Nanobody design against a 4-carboxymuconolactone decarboxylase

Target, 4-carboxymuconolactone decarboxylase from Pseudomonadota (possibly one domain of it): MSDKVNPVDQAIADALRVYDVVPQFSRLRQDVLMGDVWQQPELSPRVRSMVTCTVLAVLGKIEDLGAHLRKAEENGVTVEELRGMIVQIAFYAGWPTGLGFARAALPFLEKDAAQN

Starting binder, a 117-residue nanobody: QVQLQESGGGLVQPGGSLRLSCAASGSIFSILSMGWYRQAPGKQRELVAAIYSNGSTDYADSVKGRFTISRDNAKNTVYLQMNSLKPEDTAVYYCTADDLYYFELYWGQGTQVTVSS

Predicted structure:
């Protein structure tokens, strides 16, 4: 168990402070985003995660991307799919964007490589 | 990750009271809110009450004035005091926790509340 300061932990702490002072944001997140949008059947949770990760990568939202990569794994997005997304994003949104996504995905990609 | 364990459900007569408990274990540093949803057979799940990290609360209109959500931070436990219970409150009640680190709304296993004479 480590409590050392890192960018992810700081981003979470800051987000909690934001939700404290913008309470409607908290209610809409729970009731609408999580409780409605993510529950709709048109896209599986896996596909929704792939879309969401792609949008966040293109917009450069790296802290949010990290959380969504963790969610994507839980929703069944595979490491092979992540590799494909990296390349697809690089050619449609730019090489640095694809590398940004790849850097955020390193914990997942390296874990899989070590197991092979 | 967070595990949620509910307790306190049961059978009660109309006008009676129950207190539900939900203990959270695991890493809670990233939990924005905890709360309760309920689902009656054949109906959609609905939010009953939520308590946020800053202590503020929300309630469904149908339970305002009858239900109270509270939190014991020392025990990482959230309570739902349900007074003046009605047959239409009959449902499975699920504890929830909204986590920013995993972008996930965690659900407990549910506890049955039945209000009948």
């Amino acid at each position: 168990m480590s409590d050392k300061v890192n960018p992810v932990d700081q981003a979470i702490a800051d987000a909690l402070r934001v939700y404290d002072v913008v309470p409607q944001f908290s209610r809409l997140r729970q009731d609408v985003l999580m409780g409605d949008v993510w529950q709709q059947p048109e896209l599986s949770p896996r596909v929704r995660s792939m879309v969401t990760c792609t949008v966040l990568a293109v917009l450069g939202k790296i802290e949010d991307l990290g959380a969504h990569l963790r969610k994507a794994e839980e929703n069944g997005v595979t490491v092979e799919e992540l590799r494909g997304m990296i390349v697809q994003i690089a050619f449609y949104a730019g090489w640095p964007t694809g590398l940004g996504f790849a850097r955020a995905a390193l914990p997942f990609l390296e874990k899989d490589a070590a197991q092979n | 990750q967070v595990q949620l364990q509910e307790s306190g459900g049961g059978l009660v007569q109309p006008g009676g009271s129950l207190r539900l408990s939900c203990a959270a274990s695991g890493s809670i540093f990233s939990i924005l809110s905890m709360g309760w949803y309920r689902q009656a057979p054949g109906k959609q799940r609905e939010l009953v009450a939520a308590i946020y990290s800053n202590g503020s609360t929300d309630y469904a209109d149908s339970v305002k004035g009858r239900f109270t959500i509270s939190r014991d931070n020392a025990k990482n436990t959230v309570y739902l005091q349900m007074n003046s219970l009605k047959p239409e409150d009959t449902a499975v009640y699920y504890c929830t926790a909204d986590d920013l680190y995993y972008f996930e709304l965690y659900w407990g296993q549910g506890t049955q509340v039945t209000v009948s004479s």

The site lay on target helices and ran from Val8, Ile12 and Leu16, through Asp20, Arg29, Gln30, Met34 and Trp38, to Arg70, Lys71 and Glu74. Residues were numbered sequentially along each chain, without an antibody numbering scheme. All structures and binding outcomes were predictions drawn from modeled interfaces, not measurements. Each candidate was made from the best design so far and compared with it.

The first candidate carried p.Tyr101Arg in CDR3. The tyrosine had rested against target Val8, Ile12 and Arg70, with a backbone hydrogen bond to Arg70. Against the starting design, the candidate likely lost on binding, and it was dropped. No reliable pose emerged. Trading a ring for a positive charge may have been costly here, though the contacts could not confirm it.

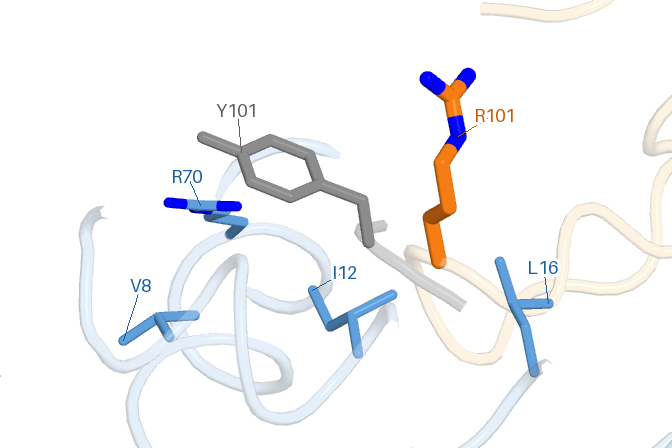
Close-up of p.Tyr101Arg with target Val8, Ile12, Leu16 and Arg70, showing the old side chain in gray, the new in orange and target residues in blue. Dashes in these pictures mark polar contacts in a single prediction; only those that persist from model to model count as bonds in the text.

The change p.Leu105Tyr replaced a CDR3 leucine that lay against target Met34. Carrying it, the binder was predicted to interact more weakly, and the leucine stayed. The complex could not be modeled with confidence, so it was unclear how the larger ring sat in this background.

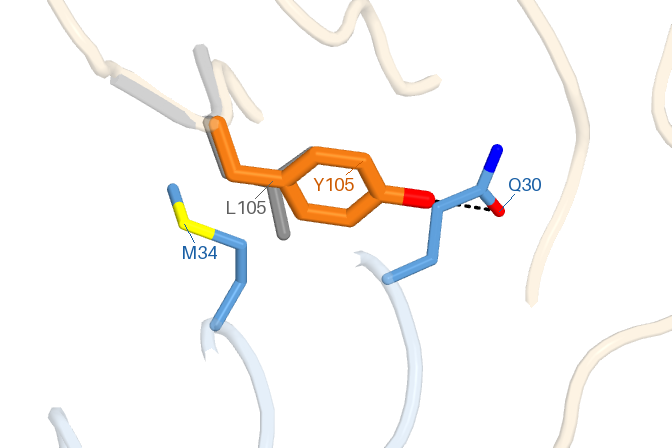
Position 105 with p.Leu105Tyr, beside target Gln30 and Met34.

In CDR1, p.Ser30Val altered a serine touching target Ile12. Predicted affinity was essentially unaltered, and the change was not kept. Valine still met Ile12, but binder Phe29 lost that residue, Tyr101 lost target Val8, and Asp99 lost its backbone hydrogen bond to target Arg29. Any benefit from a greasier side chain may have been canceled by these losses.

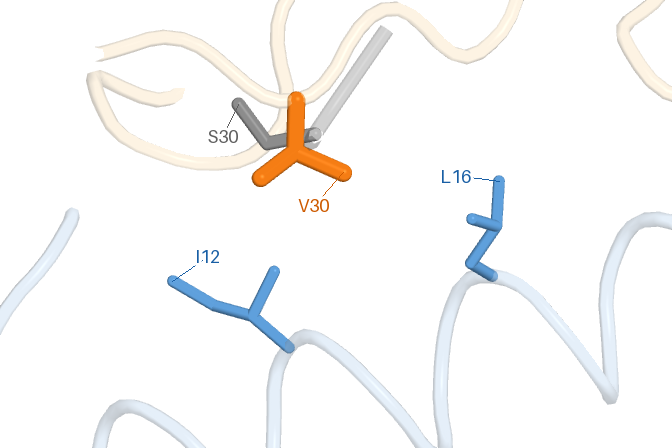
The change p.Ser30Val near target Ile12 and Leu16.

With p.Leu105Val, the leucine against target Met34 became shorter and branched closer to the backbone. Binding was expected to decrease, so the starting design stood. There was no dependable pose to inspect, but valine may have lacked the reach to cover the methionine.

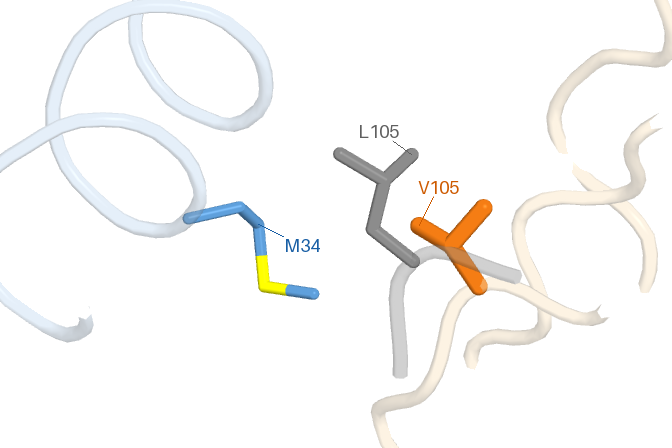
The change p.Leu105Val beside target Met34.

The next candidate was p.Leu32Trp/p.Phe103Tyr. Binder Leu32, in CDR1, had contacted target Leu16 and Tyr19. Phe103, in CDR3, had nestled among target Arg29, Leu33, Met34, Trp38, His68 and Lys71, its backbone hydrogen-bonded to Lys71. In a word, the prediction was worse, and neither change was kept. The binder's placement was uncertain, and the effects of the two enlargements could not be separated.

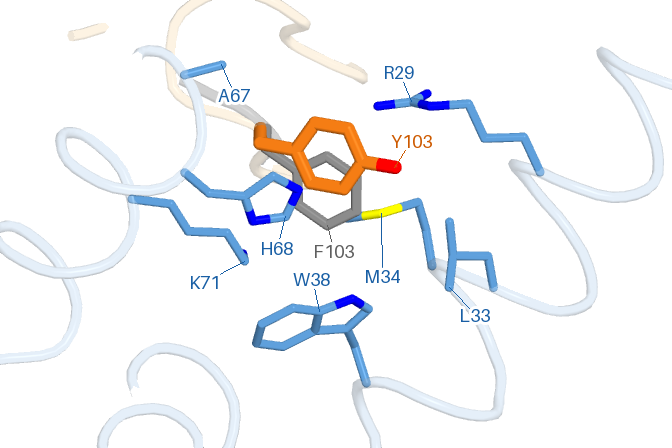
The p.Phe103Tyr change among target Arg29, Leu33, Met34, Trp38, His68 and Lys71.

The pair p.Ser53Thr/p.Tyr101Gln altered a CDR2 serine hydrogen-bonded to target Asp20 and the tyrosine lying on target Val8, Ile12 and Arg70. With both introduced, predicted affinity fell, and the pair was set aside. Modeling gave no convincing arrangement. Glutamine offered less nonpolar surface than the ring, but either change could have been responsible.

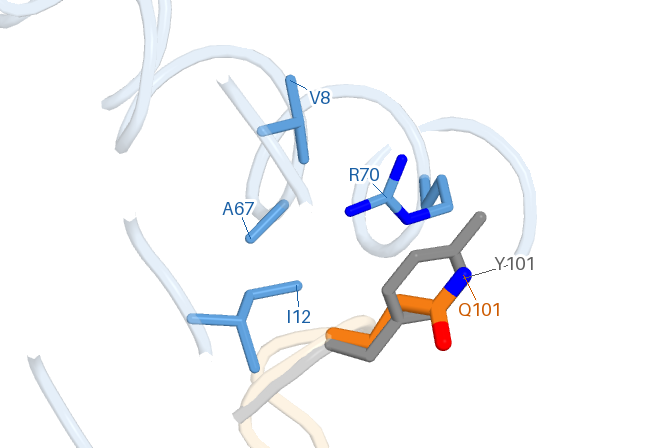
The p.Tyr101Gln change with target Val8, Ile12, Ala67 and Arg70.

The change p.Asp98Ile replaced a CDR3 aspartate that formed a salt bridge with target Arg29. Against the best design so far, it likely lost on binding, and the aspartate was retained. No trustworthy pose was found. Isoleucine cannot pair with a charge, so the arginine was probably left without its partner.

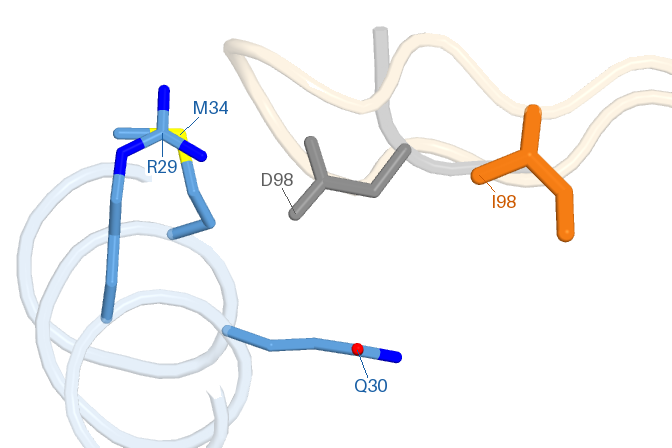
The change p.Asp98Ile near target Arg29, Gln30 and Met34.

Next, p.Leu32Tyr put an aromatic ring in place of the leucine touching target Leu16 and Tyr19. This binder was predicted to form a weaker interaction and was discarded. Its position on the target remained unresolved. Taken with the earlier tryptophan candidate, the result suggested limited room for a large ring here.

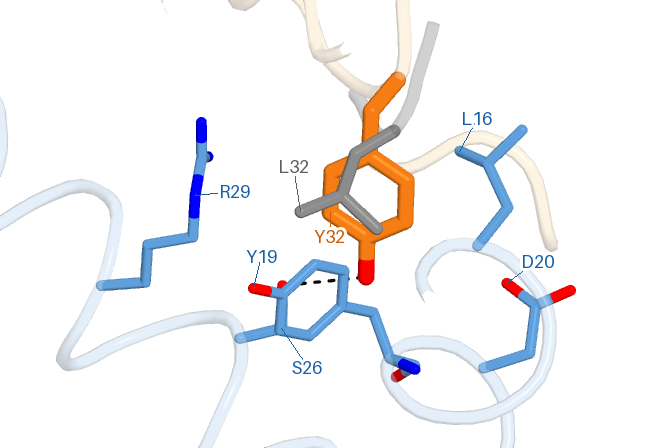
The change p.Leu32Tyr with target Leu16, Tyr19, Asp20, Ser26 and Arg29.

The change p.Ser53Arg lengthened the side chain that had hydrogen-bonded to target Asp20. Predicted affinity improved, and this became the best design so far. The arginine formed a salt bridge with Asp20 and lay against both it and target Leu16, while binder Ser30 slipped off target Ile12. Arginine probably suited the spot because its carbon chain could cover the leucine while its charged tip met the acid.

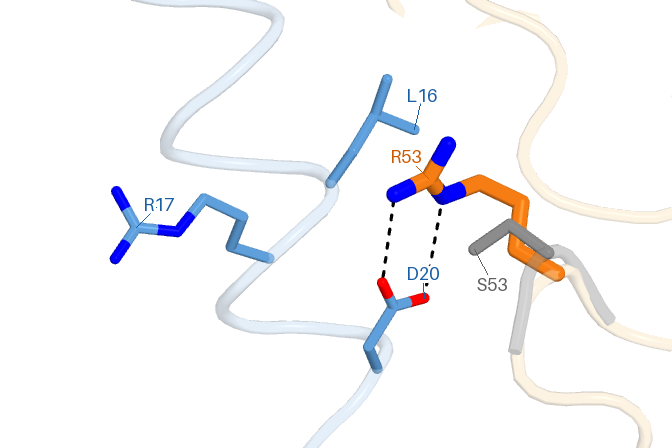
The change p.Ser53Arg beside target Leu16, Arg17 and Asp20.

On that design, p.Tyr101Ser removed the ring that contacted target Val8, Ile12 and Arg70. Binding was expected to decrease, and tyrosine stayed. Serine touched only Ile12. Binder Leu32 also lost target Leu16, and Phe103 lost both target Trp38 and its backbone hydrogen bond to Lys71. So small a residue apparently covered the patch poorly and let other parts of the interface loosen.

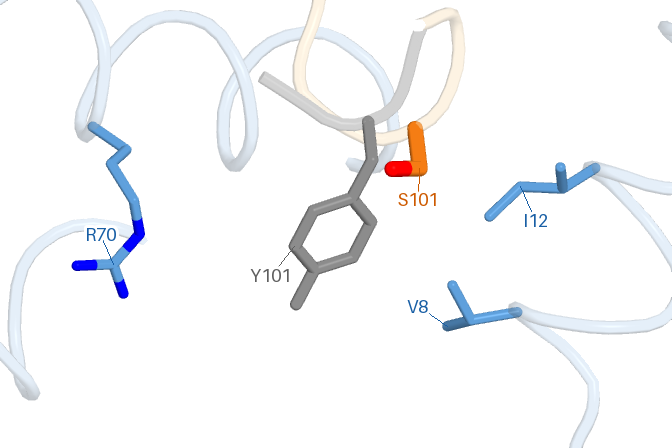
The change p.Tyr101Ser with target Val8, Ile12 and Arg70.

One position along, p.Tyr102Arg replaced a CDR3 tyrosine leaning on target Arg70. The prediction came out better, and the change was carried forward alongside Arg53. The new arginine made a salt bridge with target Glu74. Pairing with an exposed acid was plausibly worth more than the ring's contact with Arg70.

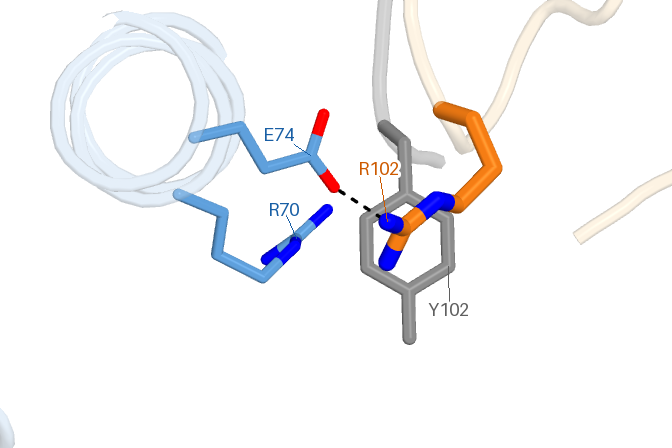
The change p.Tyr102Arg near target Arg70 and Glu74.

The candidate p.Ser33Gly/p.Leu105Tyr altered a CDR1 serine hydrogen-bonded to target Gln30 and the leucine on target Met34. With these introduced, predicted affinity rose, and both joined the best design so far. Gly33 only grazed Gln30, while Tyr105 spread across target Gln30, Met34 and Gly35. The backbone of binder Met34 now hydrogen-bonded to Gln30, binder Tyr52 also reached Gln30, and framework Leu47 met target Asp31, although Tyr101 no longer lay on target Arg70. Removing the serine side chain may have let this helix settle closer, in a way that accommodated the ring. Tyr105 alone had fared worse in the starting design, but glycine was never tried alone and the two arginines had since been added, so neither change could take the credit.

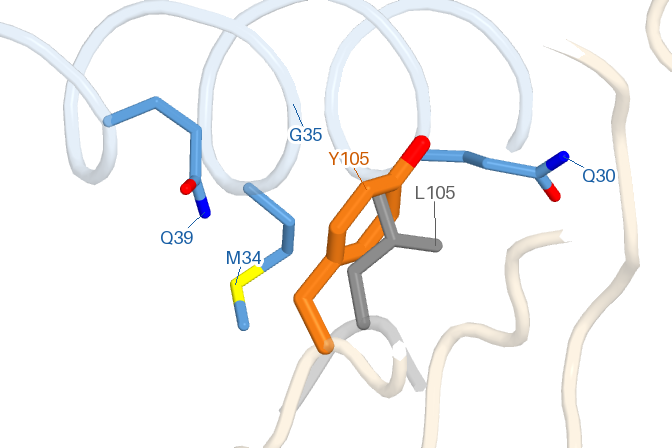
The p.Leu105Tyr change with target Gln30, Met34, Gly35 and Gln39.

In CDR2, p.Tyr52Arg replaced a ring that contacted target Ser26, Arg27, Gln30 and Asp31 and hydrogen-bonded to Asp31. It likely tied on binding and was not adopted. Arginine kept only Ser26 and Arg27. Binder Asn54 gained contact with target Asp20, including a hydrogen bond to its backbone, and Leu100 exchanged target Tyr19 for Ile12, which Phe29 lost. The gains and losses seemed to balance.

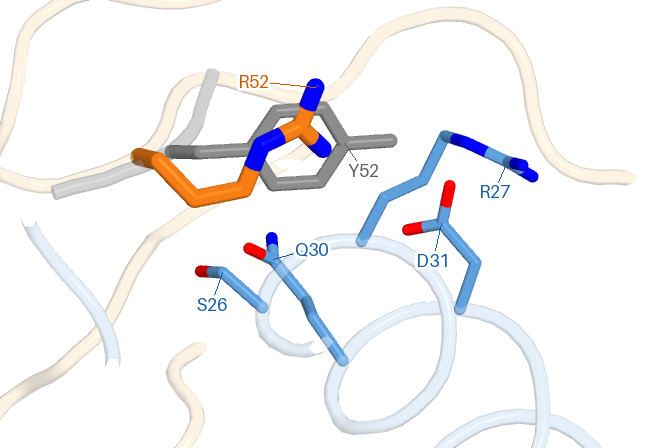
The change p.Tyr52Arg with target Ser26, Arg27, Gln30 and Asp31.

The change p.Phe103Tyr added a hydroxyl to the ring then sitting among target Met34, Trp38, His68 and Lys71. The resulting interaction was predicted to be weaker, so phenylalanine remained. Tyrosine hydrogen-bonded to target Asp64, touched Ala67 and kept His68 and Lys71, including the backbone bond, but it left Met34 and Trp38. The hydroxyl probably drew the ring toward a polar partner at the expense of more valuable hydrophobic packing.

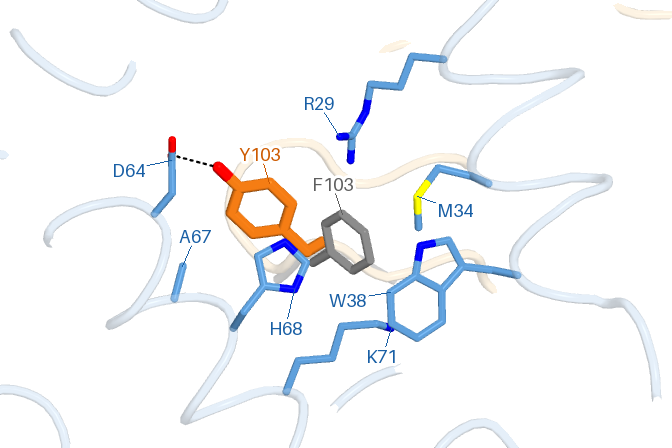
The change p.Phe103Tyr among target Met34, Trp38, Asp64, Ala67, His68 and Lys71.

The pair p.Asp98Ser/p.Tyr105Lys altered two residues that both touched target Gln30 and Met34. The aspartate also bridged to target Arg29, and the tyrosine reached target Gly35. Predicted affinity was severely compromised, and the pair was rejected. No credible pose resulted. Removing an acid and adding a base near Arg29, while giving up the ring, may have compounded the damage, though each change's share was unknown.

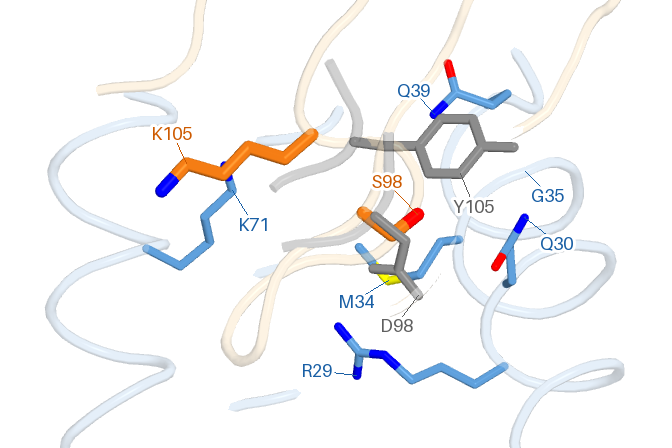
The p.Asp98Ser/p.Tyr105Lys variant laid onto the earlier design's pose, with target Arg29, Gln30, Met34, Gly35, Gln39 and Lys71.

The change p.Gly35Leu added a side chain to a binder glycine in marginal contact with target Gln30. Binding was expected to decrease, and glycine was kept. Leucine merely brushed target Gln30 and Asp31. Binder Met34 lost its backbone hydrogen bond to Gln30, Tyr52 lost packing on Asp31, and Phe29 left target Ile12. In return, binder Leu32 touched Gln30, the Gly33 backbone bonded to it, and Asn54 bonded to the target Asp20 backbone. The bulk seemed to shift the fit while adding little contact itself.

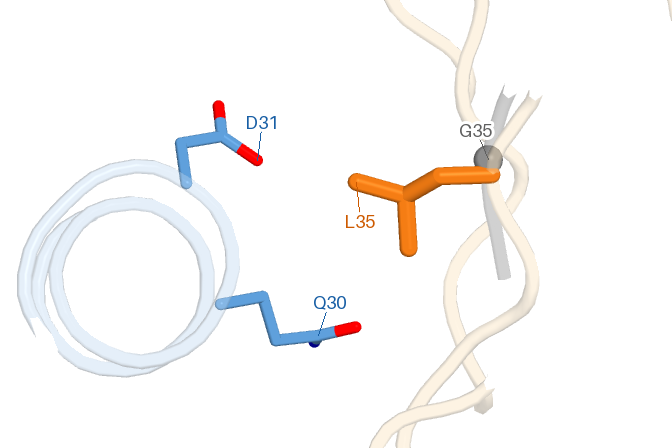
The binder change p.Gly35Leu near target Gln30 and Asp31.

In CDR3, p.Glu104Trp replaced a glutamate that bridged to target Lys71 but sat near the like charge of target Glu74. The prediction was neutral, and the change was not taken up. Tryptophan lay against target Pro45, Lys71 and Asn75. The backbone hydrogen bond to Lys71 passed from binder Phe103 to Arg102, Trp107 gained a hydrogen bond to target Gln39, and Leu47 left target Asp31. New packing and relief of repulsion may have offset the lost salt bridge.

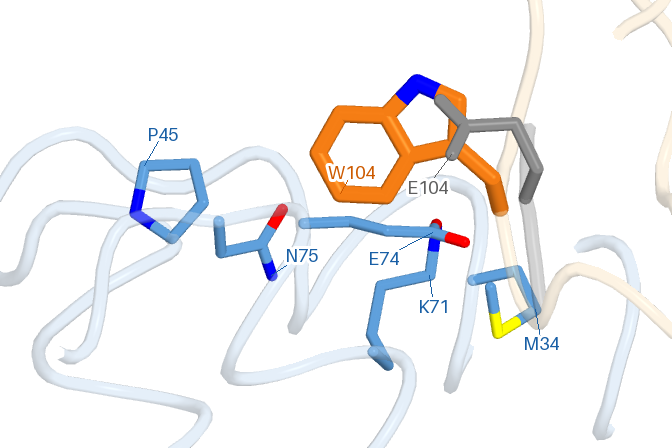
The change p.Glu104Trp with target Pro45, Lys71, Glu74 and Asn75.

The candidate p.Tyr52Arg/p.Tyr101Arg replaced the tyrosine on target Ser26, Arg27, Gln30 and Asp31 and the one that by then touched only target Val8 and Ile12. Predicted affinity held steady, and the best design so far stood. Arg52 kept Ser26 and Arg27 and formed a salt bridge with Asp31, while Arg101 touched Ile12 and made a backbone hydrogen bond to target Arg70. Binder Asn54 gained target Asp20 and Leu100 gained Ile12, but Tyr105 lost Gln30. Arg101 had fared worse in the starting design, so its cost apparently depended on the surrounding residues.

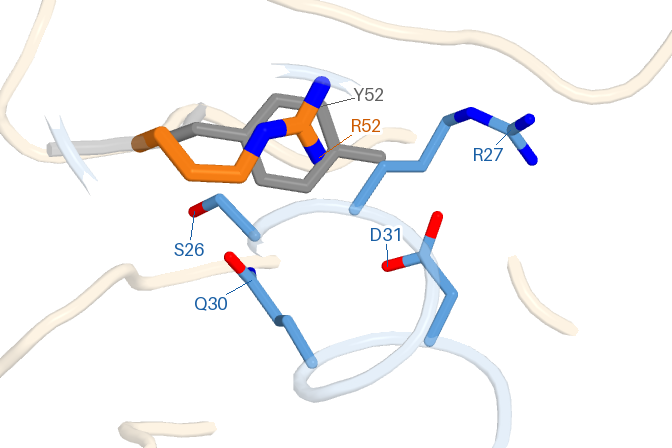
The p.Tyr52Arg change beside target Ser26, Arg27, Gln30 and Asp31.

The best design overall carried p.Ser33Gly/p.Ser53Arg/p.Tyr102Arg/p.Leu105Tyr. It was predicted to bind far better than the start, with a moderately confident interface.

Final sequence: QVQLQESGGGLVQPGGSLRLSCAASGSIFSILGMGWYRQAPGKQRELVAAIYRNGSTDYADSVKGRFTISRDNAKNTVYLQMNSLKPEDTAVYYCTADDLYRFEYYWGQGTQVTVSS

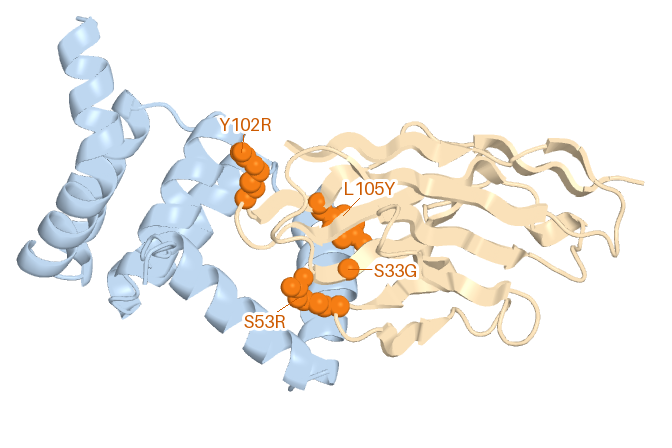
The whole final complex, with the target in pale blue, the binder in pale orange and side chains differing from the start as orange spheres.

The predictions favored a binder that combined hydrophobic packing with well-placed charges. Phenylalanine at binder position 103 suited the pocket around target Met34 and Trp38, and leucines at 32 and 100 covered target Leu16 and Tyr19. Tyrosine at 101 covered target Val8 and Ile12, although arginine was tolerated in one later combination. The favored charges were aspartate at 98 for target Arg29, arginine at 53 for target Asp20, and arginine at 102. The bridge from Arg102 to target Glu74 did not appear in the final model, so that explanation was less secure.

Along target Gln30 to Gly35, the predictions favored glycines at binder positions 33 and 35, with tyrosine at 105 succeeding only in a design that also had Gly33. Binder positions 30, 52 and 104 tolerated the substitutions tried, without predicted gain. The things to avoid were a large ring at 32, bulk at 35, loss of the acid at 98, serine at 101, a hydroxyl on the ring at 103 and valine at 105.